User: The target is an integrase from Stenotrophomonas: MAAPLKPKEKAALLAAHGASDHTLHRTANGFAPSNRPEKLFTRRVMNWLDERVLIRYDDPQLPRKATLTDLGLAAAEAEIAKARDLALTA

The starting binder is a nanobody, numbered sequentially: EVQLVESGGGLVQPGGSLTLSCAASGSILSTSVVAWYRQAPGKKRELVAGIISDDTTVYMDSVKGRFTISRDNAKNSVYLQMNSLRAEDTAVYYCAALRSRGHRNYYYWGQGTLVTVSS

Backbone model:
Amino acid sequence: MAAPLKPKEKAALLAAHGASDHTLHRTANGFAPSNRPEKLFTRRVMNWLDERVLIRYDDPQLPRKATLTDLGLAAAEAEIAKARDLALTA
Amino acid sequence: EVQLVESGGGLVQPGGSLTLSCAASGSILSTSVVAWYRQAPGKKRELVAGIISDDTTVYMDSVKGRFTISRDNAKNSVYLQMNSLRAEDTAVYYCAALRSRGHRNYYYWGQGTLVTVSS
């Protein structure tokens, strides 16, 4: 496992984490959390998360929902902790 | 085809330490998302710790600060260092290699190693 989390992938994890259902929903313009529909993520970003088992699609062939897995939830929480620590040491 | 083998489990007193090891036939542990899960009697299997990238490890809240997951690519092995063990950590611990190929997720599990924390 070599590739680090990129900014858009981190943002998608955080957006899903912030939604009450931990789910990004497909829209005409990409995947978004229901509480922040302007936070749009491309299928490429979503596939990157799926490839690392950080989200699970409801239907891999025609996904309408992508929900954080237990790893995805833990990864989002790790990113929140990193951001808090950087803010405190800045 | 792919076999994951856990070792290092045993009986330990509260406050004690154990190191669990996971070895694989092949290089899967160096190229996959890897994780430790545990299952106590009568409970669902739960995530303990994972390595999701070179710079990102994750832990469940109840083990943060006490457990450390690591990977040694030269030995094709993954480890779980468990310190300050508590009775609630008693479980069968499973190594998992979690990866996606194409559009499908693949889950490889070991047979498990028992950790008992008891006086």

Reply: All structures and outcomes here are computed predictions of the interface, not measurements.

User: Binder V58, in CDR2, touches target A74 and A75, and binder S100, in CDR3, touches target E51. Is binding lower or higher after V58A+S100G?

Reply: Neither; predicted binding is essentially the same, so the starting design remains the baseline. A58 reaches only A74, and G100 forms a backbone hydrogen bond with E51. Binder T56 gains a hydrogen bond to target E79, while binder Y37 loses its bond to target D70. These effects may cancel.

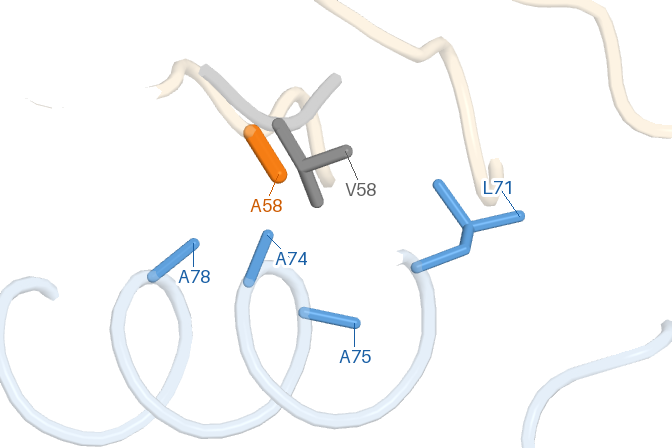
V58A near target A74 and A75, with the old side chain gray, the new one orange and target residues blue. Dashes in these pictures mark polar contacts in a single prediction; the text counts only contacts that most of the models share.

User: What's the likely effect of S100L, replacing the serine beside target E51?

Reply: Likely a loss in predicted binding. Leucine finds no stable contact, perhaps because a bulky nonpolar group suits this acidic patch poorly.

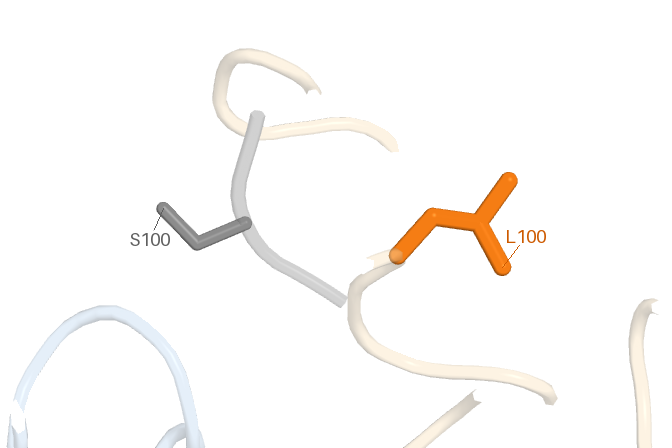
S100L, with the earlier binder overlaid on the new pose.

User: Binder L98, in CDR3, rests against target V53. How does predicted affinity respond to L98H?

Reply: Predicted affinity falls. Histidine still meets V53, but binder Y37 loses target D70. A polar ring is probably a poorer partner for valine than leucine is.

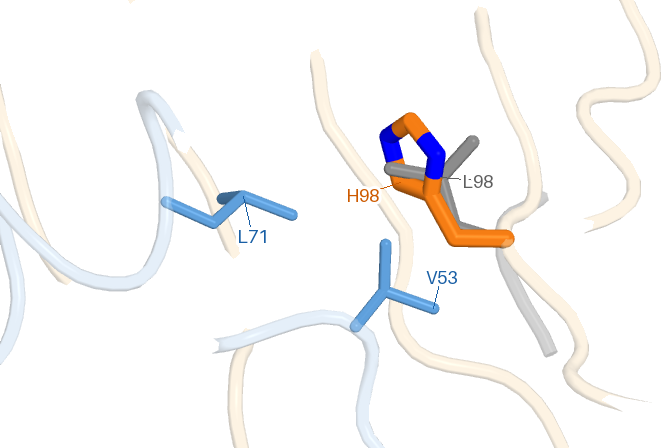
L98H near target V53 and L71.

User: Is V58A alone neutral, shortening the side chain against target A74 and A75?

Reply: No, it's predicted to be detrimental. The A75 contact goes, as does binder Y37's bond to target D70, although binder S30 and T56 gain hydrogen bonds to target A2 and E79. Valine probably covers this helix better, and S100G apparently offsets the loss in the double mutant.

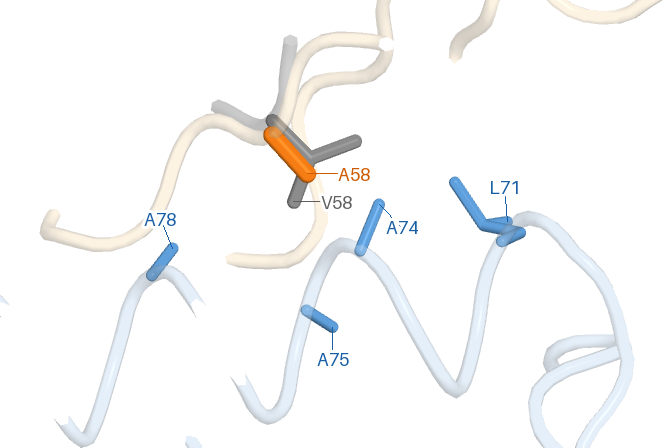
V58A near target L71, A74, A75 and A78.

User: Binder N105, in CDR3, touches target V53. Does binding rise after N105Y?

Reply: No, predicted binding stays flat. Tyrosine lies against target D50, V53 and R56 and hydrogen-bonds to D50 and the Y57 backbone. Binder H103 also engages D50 and Y57. Why these additions bring no gain is unclear.

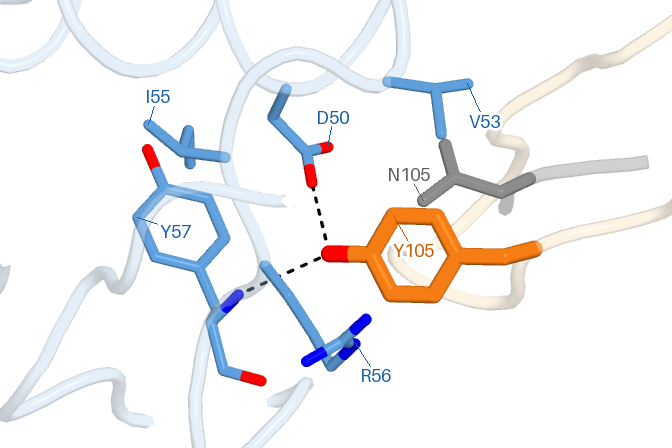
N105Y near target D50, V53, R56 and Y57.

User: Binder S53, in CDR2, only grazes target A3, P4 and L5. Is binding lower or higher after S53T?

Reply: Higher in the prediction, and this mutant becomes the baseline. Threonine has no lasting contact itself, but binder S100 and H103 now hydrogen-bond to target D50, and H103 meets target Y57. The benefit may be indirect, through better seating of CDR3.

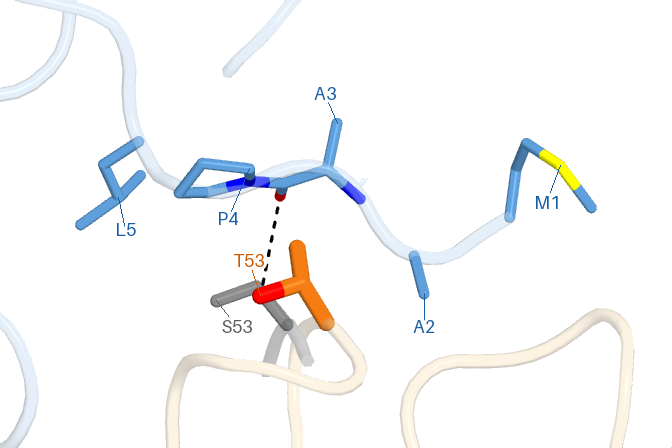
S53T near target residues M1 through L5.

User: Binder G50, in CDR2, brushes target L71, and binder G102, in CDR3, brushes target P60. What's the likely effect of G50R+G102D?

Reply: Likely a large loss in predicted binding. The binder can no longer be placed reliably on the target. Arginine may be too big for the space beside L71, but either change could be responsible.

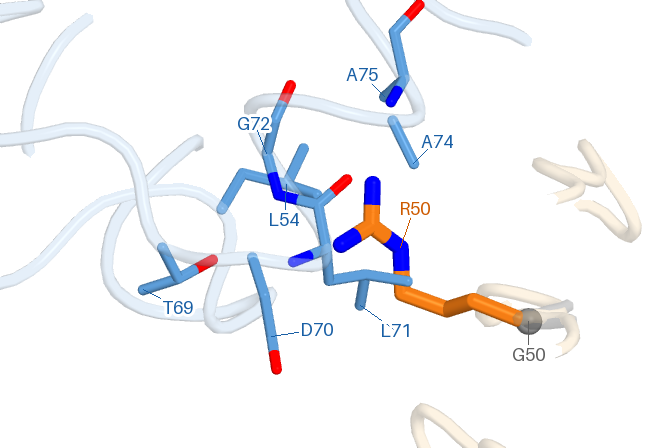
G50R overlaid on the earlier pose, near target L54, D70 and L71.

User: Binder S100 now touches target E51 and bonds to both the backbone and side chain of target D50. Describe the change in predicted affinity from S100Y.

Reply: Predicted affinity falls. Tyrosine touches both residues but loses the backbone bond. Binder H103 also parts from target D50 and Y57, and binder R104 from target P60, suggesting that the large ring displaces the loop.

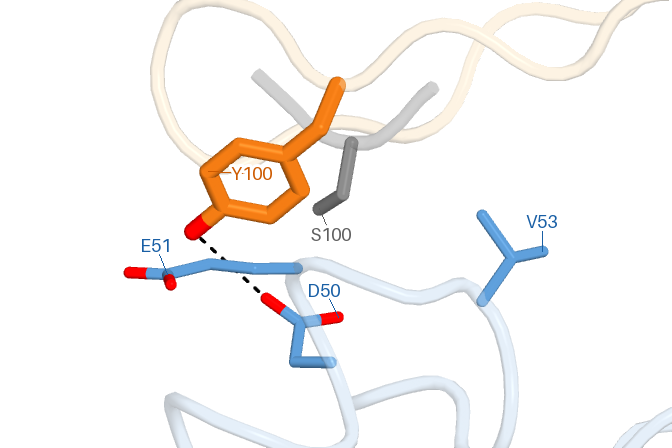
S100Y near target D50, E51 and V53.

User: Binder L98 and N105 both touch target V53, and N105 bonds to the backbone of target I55. Is L98I+N105Y neutral?

Reply: Yes, it's predicted to be neutral, and the baseline stays. Both residues keep V53, and tyrosine retains the I55 bond while reaching target D50 and R56. Binder S100 loses its bond to the D50 backbone as tyrosine makes one, so the gains may partly be a trade.

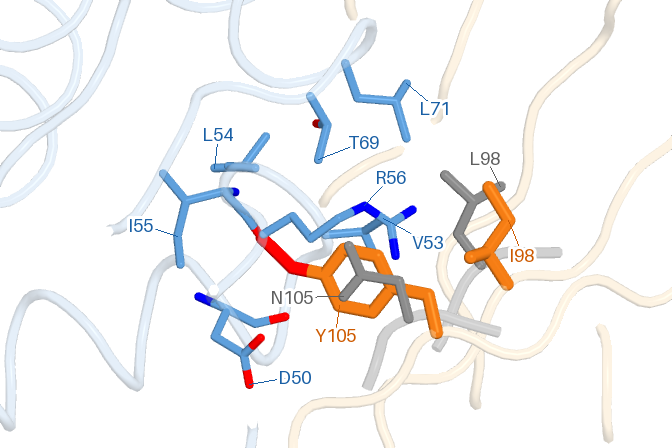
L98I+N105Y near target D50, V53, I55 and R56.

User: Binder D54, in CDR2, sits against target A2. Does binding rise after D54S?

Reply: No, predicted binding falls sharply. Serine holds no consistent contact, and binder S100 and H103 each lose a hydrogen bond to target D50. Contact with the target's N-terminal loop may help position the whole binder.

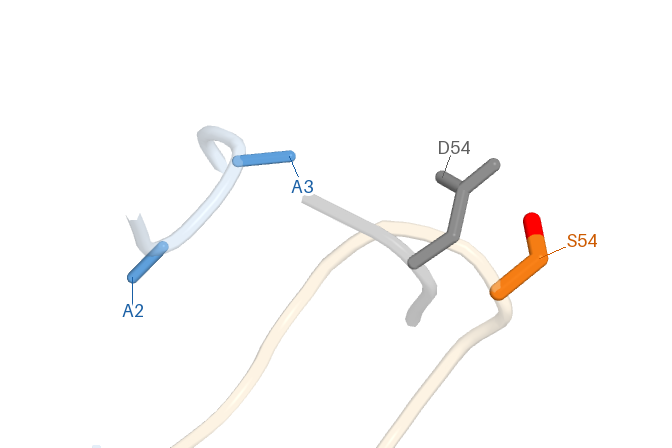
D54S near target A2 and A3.

User: Binder V33, in CDR1, touches target R52 and L71. Is binding lower or higher after V33W?

Reply: Predicted binding is far lower. No dependable arrangement of the complex emerges, probably because tryptophan cannot fit the space valine occupies.

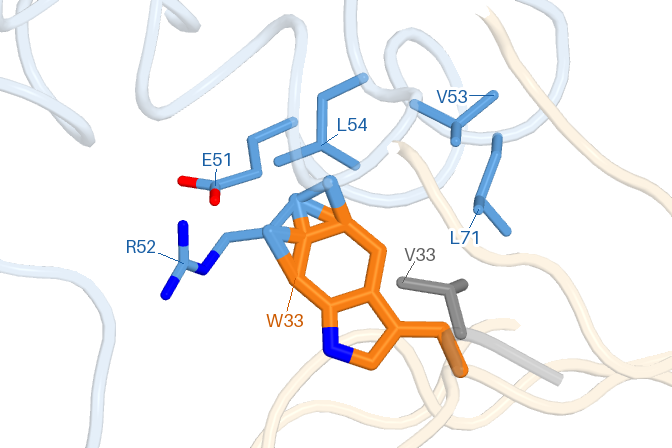
V33W near target R52, L54 and L71.

User: What's the likely effect of D54V+V58Y, replacing the aspartate at target A2 and the valine at target A74 and A75?

Reply: Likely a large loss in predicted binding. Binder V54 meets target P4 instead, and Y58 keeps only A74. Despite new bonds from CDR2 to target E79 and K82, binder S100 loses its bonds to target D50, which may matter more. Neither change can be singled out.

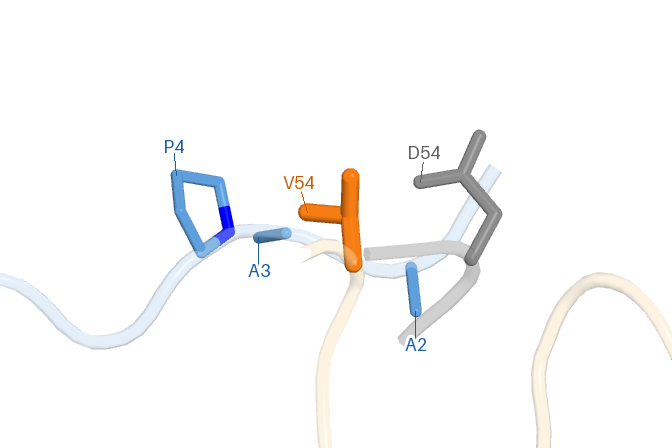
D54V near target A2, A3 and P4.

User: Binder H103, in CDR3, bonds to target D50 and touches target Y57 and P60. How does predicted affinity respond to H103G?

Reply: Predicted affinity rises, and H103G joins S53T in the baseline. Glycine only skims those residues, while binder I52 gains target L71 and binder T53 gains target P4. Removing the ring may let the binder settle better, so histidine's contacts seem dispensable.

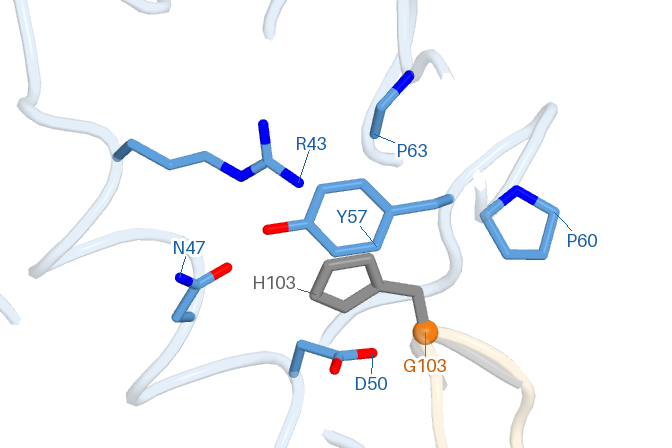
H103G near target D50, Y57 and P60.

User: Binder R99, in CDR3, hardly reaches target V53. Is R99K neutral?

Reply: Yes, neutral in the prediction, so it is not kept. Lysine is similarly peripheral and carries the same charge, which probably explains the result.

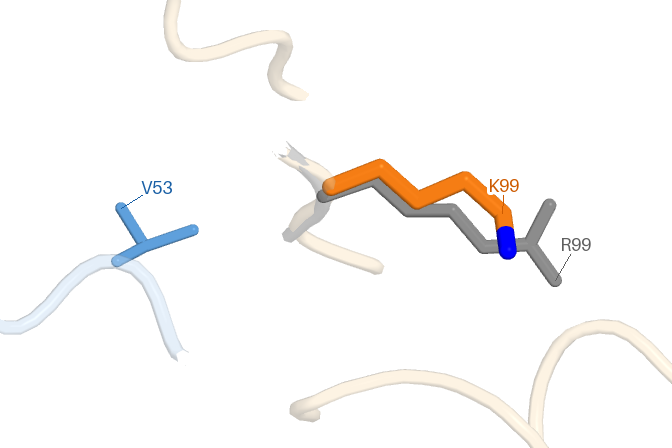
R99K near target V53.

User: Binder N105 still touches target V53 and bonds to the target I55 backbone. Determine whether binding rises after N105L.

Reply: No, predicted binding drops steeply. Leucine keeps V53, but its side chain cannot hydrogen-bond. The binder shifts, with its T53 leaving target A3 and P4 and its S100 leaving target E51. Asparagine and tyrosine both bond to this target strand, suggesting that a polar anchor matters here.

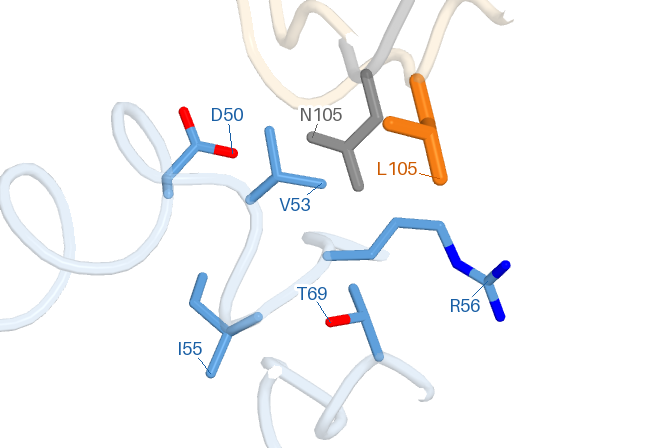
N105L near target V53, I55 and R56.

User: Binder D54 now rests on target M1, and binder R99 still grazes target V53. Is binding lower or higher after D54R+R99Q?

Reply: Predicted binding is higher, and both changes enter the baseline. R54 touches M1 and Q99 remains marginal, so the contacts don't explain the gain or show which change supplies it. Position 54 evidently need not be acidic.

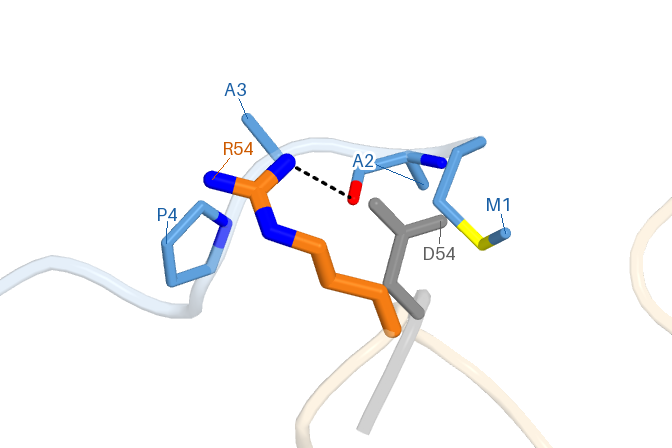
D54R near target M1, A2, A3 and P4.

User: Binder L98 touches target V53, and binder R104, in CDR3, lies against target P60. What's the likely effect of L98I+R104G?

Reply: Likely a loss in predicted binding. Isoleucine keeps V53, but glycine scarcely reaches P60. Binder N105 loses its bond to target I55, and binder T53 loses a contact with target W48. L98I was tolerated alongside N105Y, which hints at R104G, but no mutant isolates either change.

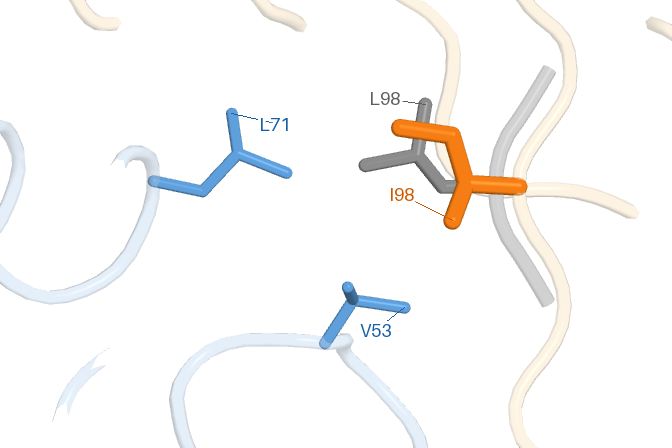
L98I near target V53 and L71.

User: Binder V33 now touches just target R52. Describe the change in predicted affinity from V33T.

Reply: Predicted affinity holds steady, and the baseline stays. Threonine keeps R52 and bonds to its backbone, and binder Y107 gains target V53, while binder S100 loses its bond to the target D50 backbone. Threonine's valine-like size probably lets it fit.

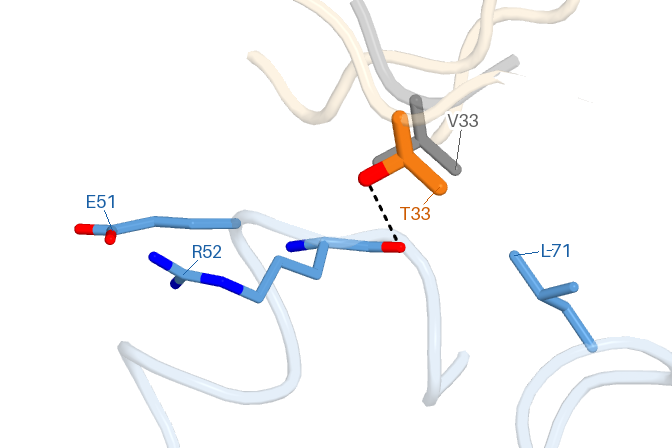
V33T near target E51, R52 and L71.

User: Which design is best overall?

Reply: S53T+D54R+R99Q+H103G is predicted to bind far better than the start, with a confidently modelled interface. Its sequence is: EVQLVESGGGLVQPGGSLTLSCAASGSILSTSVVAWYRQAPGKKRELVAGIITRDTTVYMDSVKGRFTISRDNAKNSVYLQMNSLRAEDTAVYYCAALQSRGGRNYYYWGQGTLVTVSS

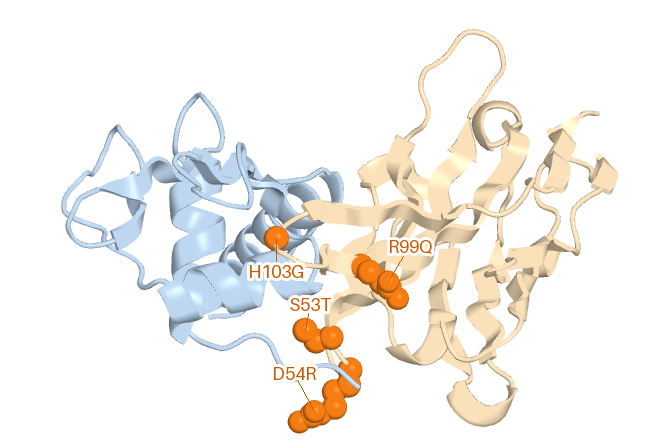
The final complex, with the target pale blue, the binder pale orange and the changed side chains as orange spheres.

User: What does this target want from a binder?

Reply: The predictions favor aliphatic side chains on its nonpolar patches: binder L98 on target V53, binder L47 and I52 around target L71, and binder V58 on target A74 and A75. Binder position 33, against target R52, suits compact valine or threonine.

They also favor polar anchors, with binder Y37 bonding to target D70, a small S100 to target D50, and asparagine or tyrosine at 105 to the target I55 backbone. Threonine at binder position 53 and glycine at 103 help, as does the pair R54 and Q99, and the best design keeps R104 against target P60.

The predictions disfavor bulk at binder positions 33 and 100, serine at 54, alanine alone at 58, histidine at 98 and leucine at 105, along with G50R+G102D, D54V+V58Y and L98I+R104G.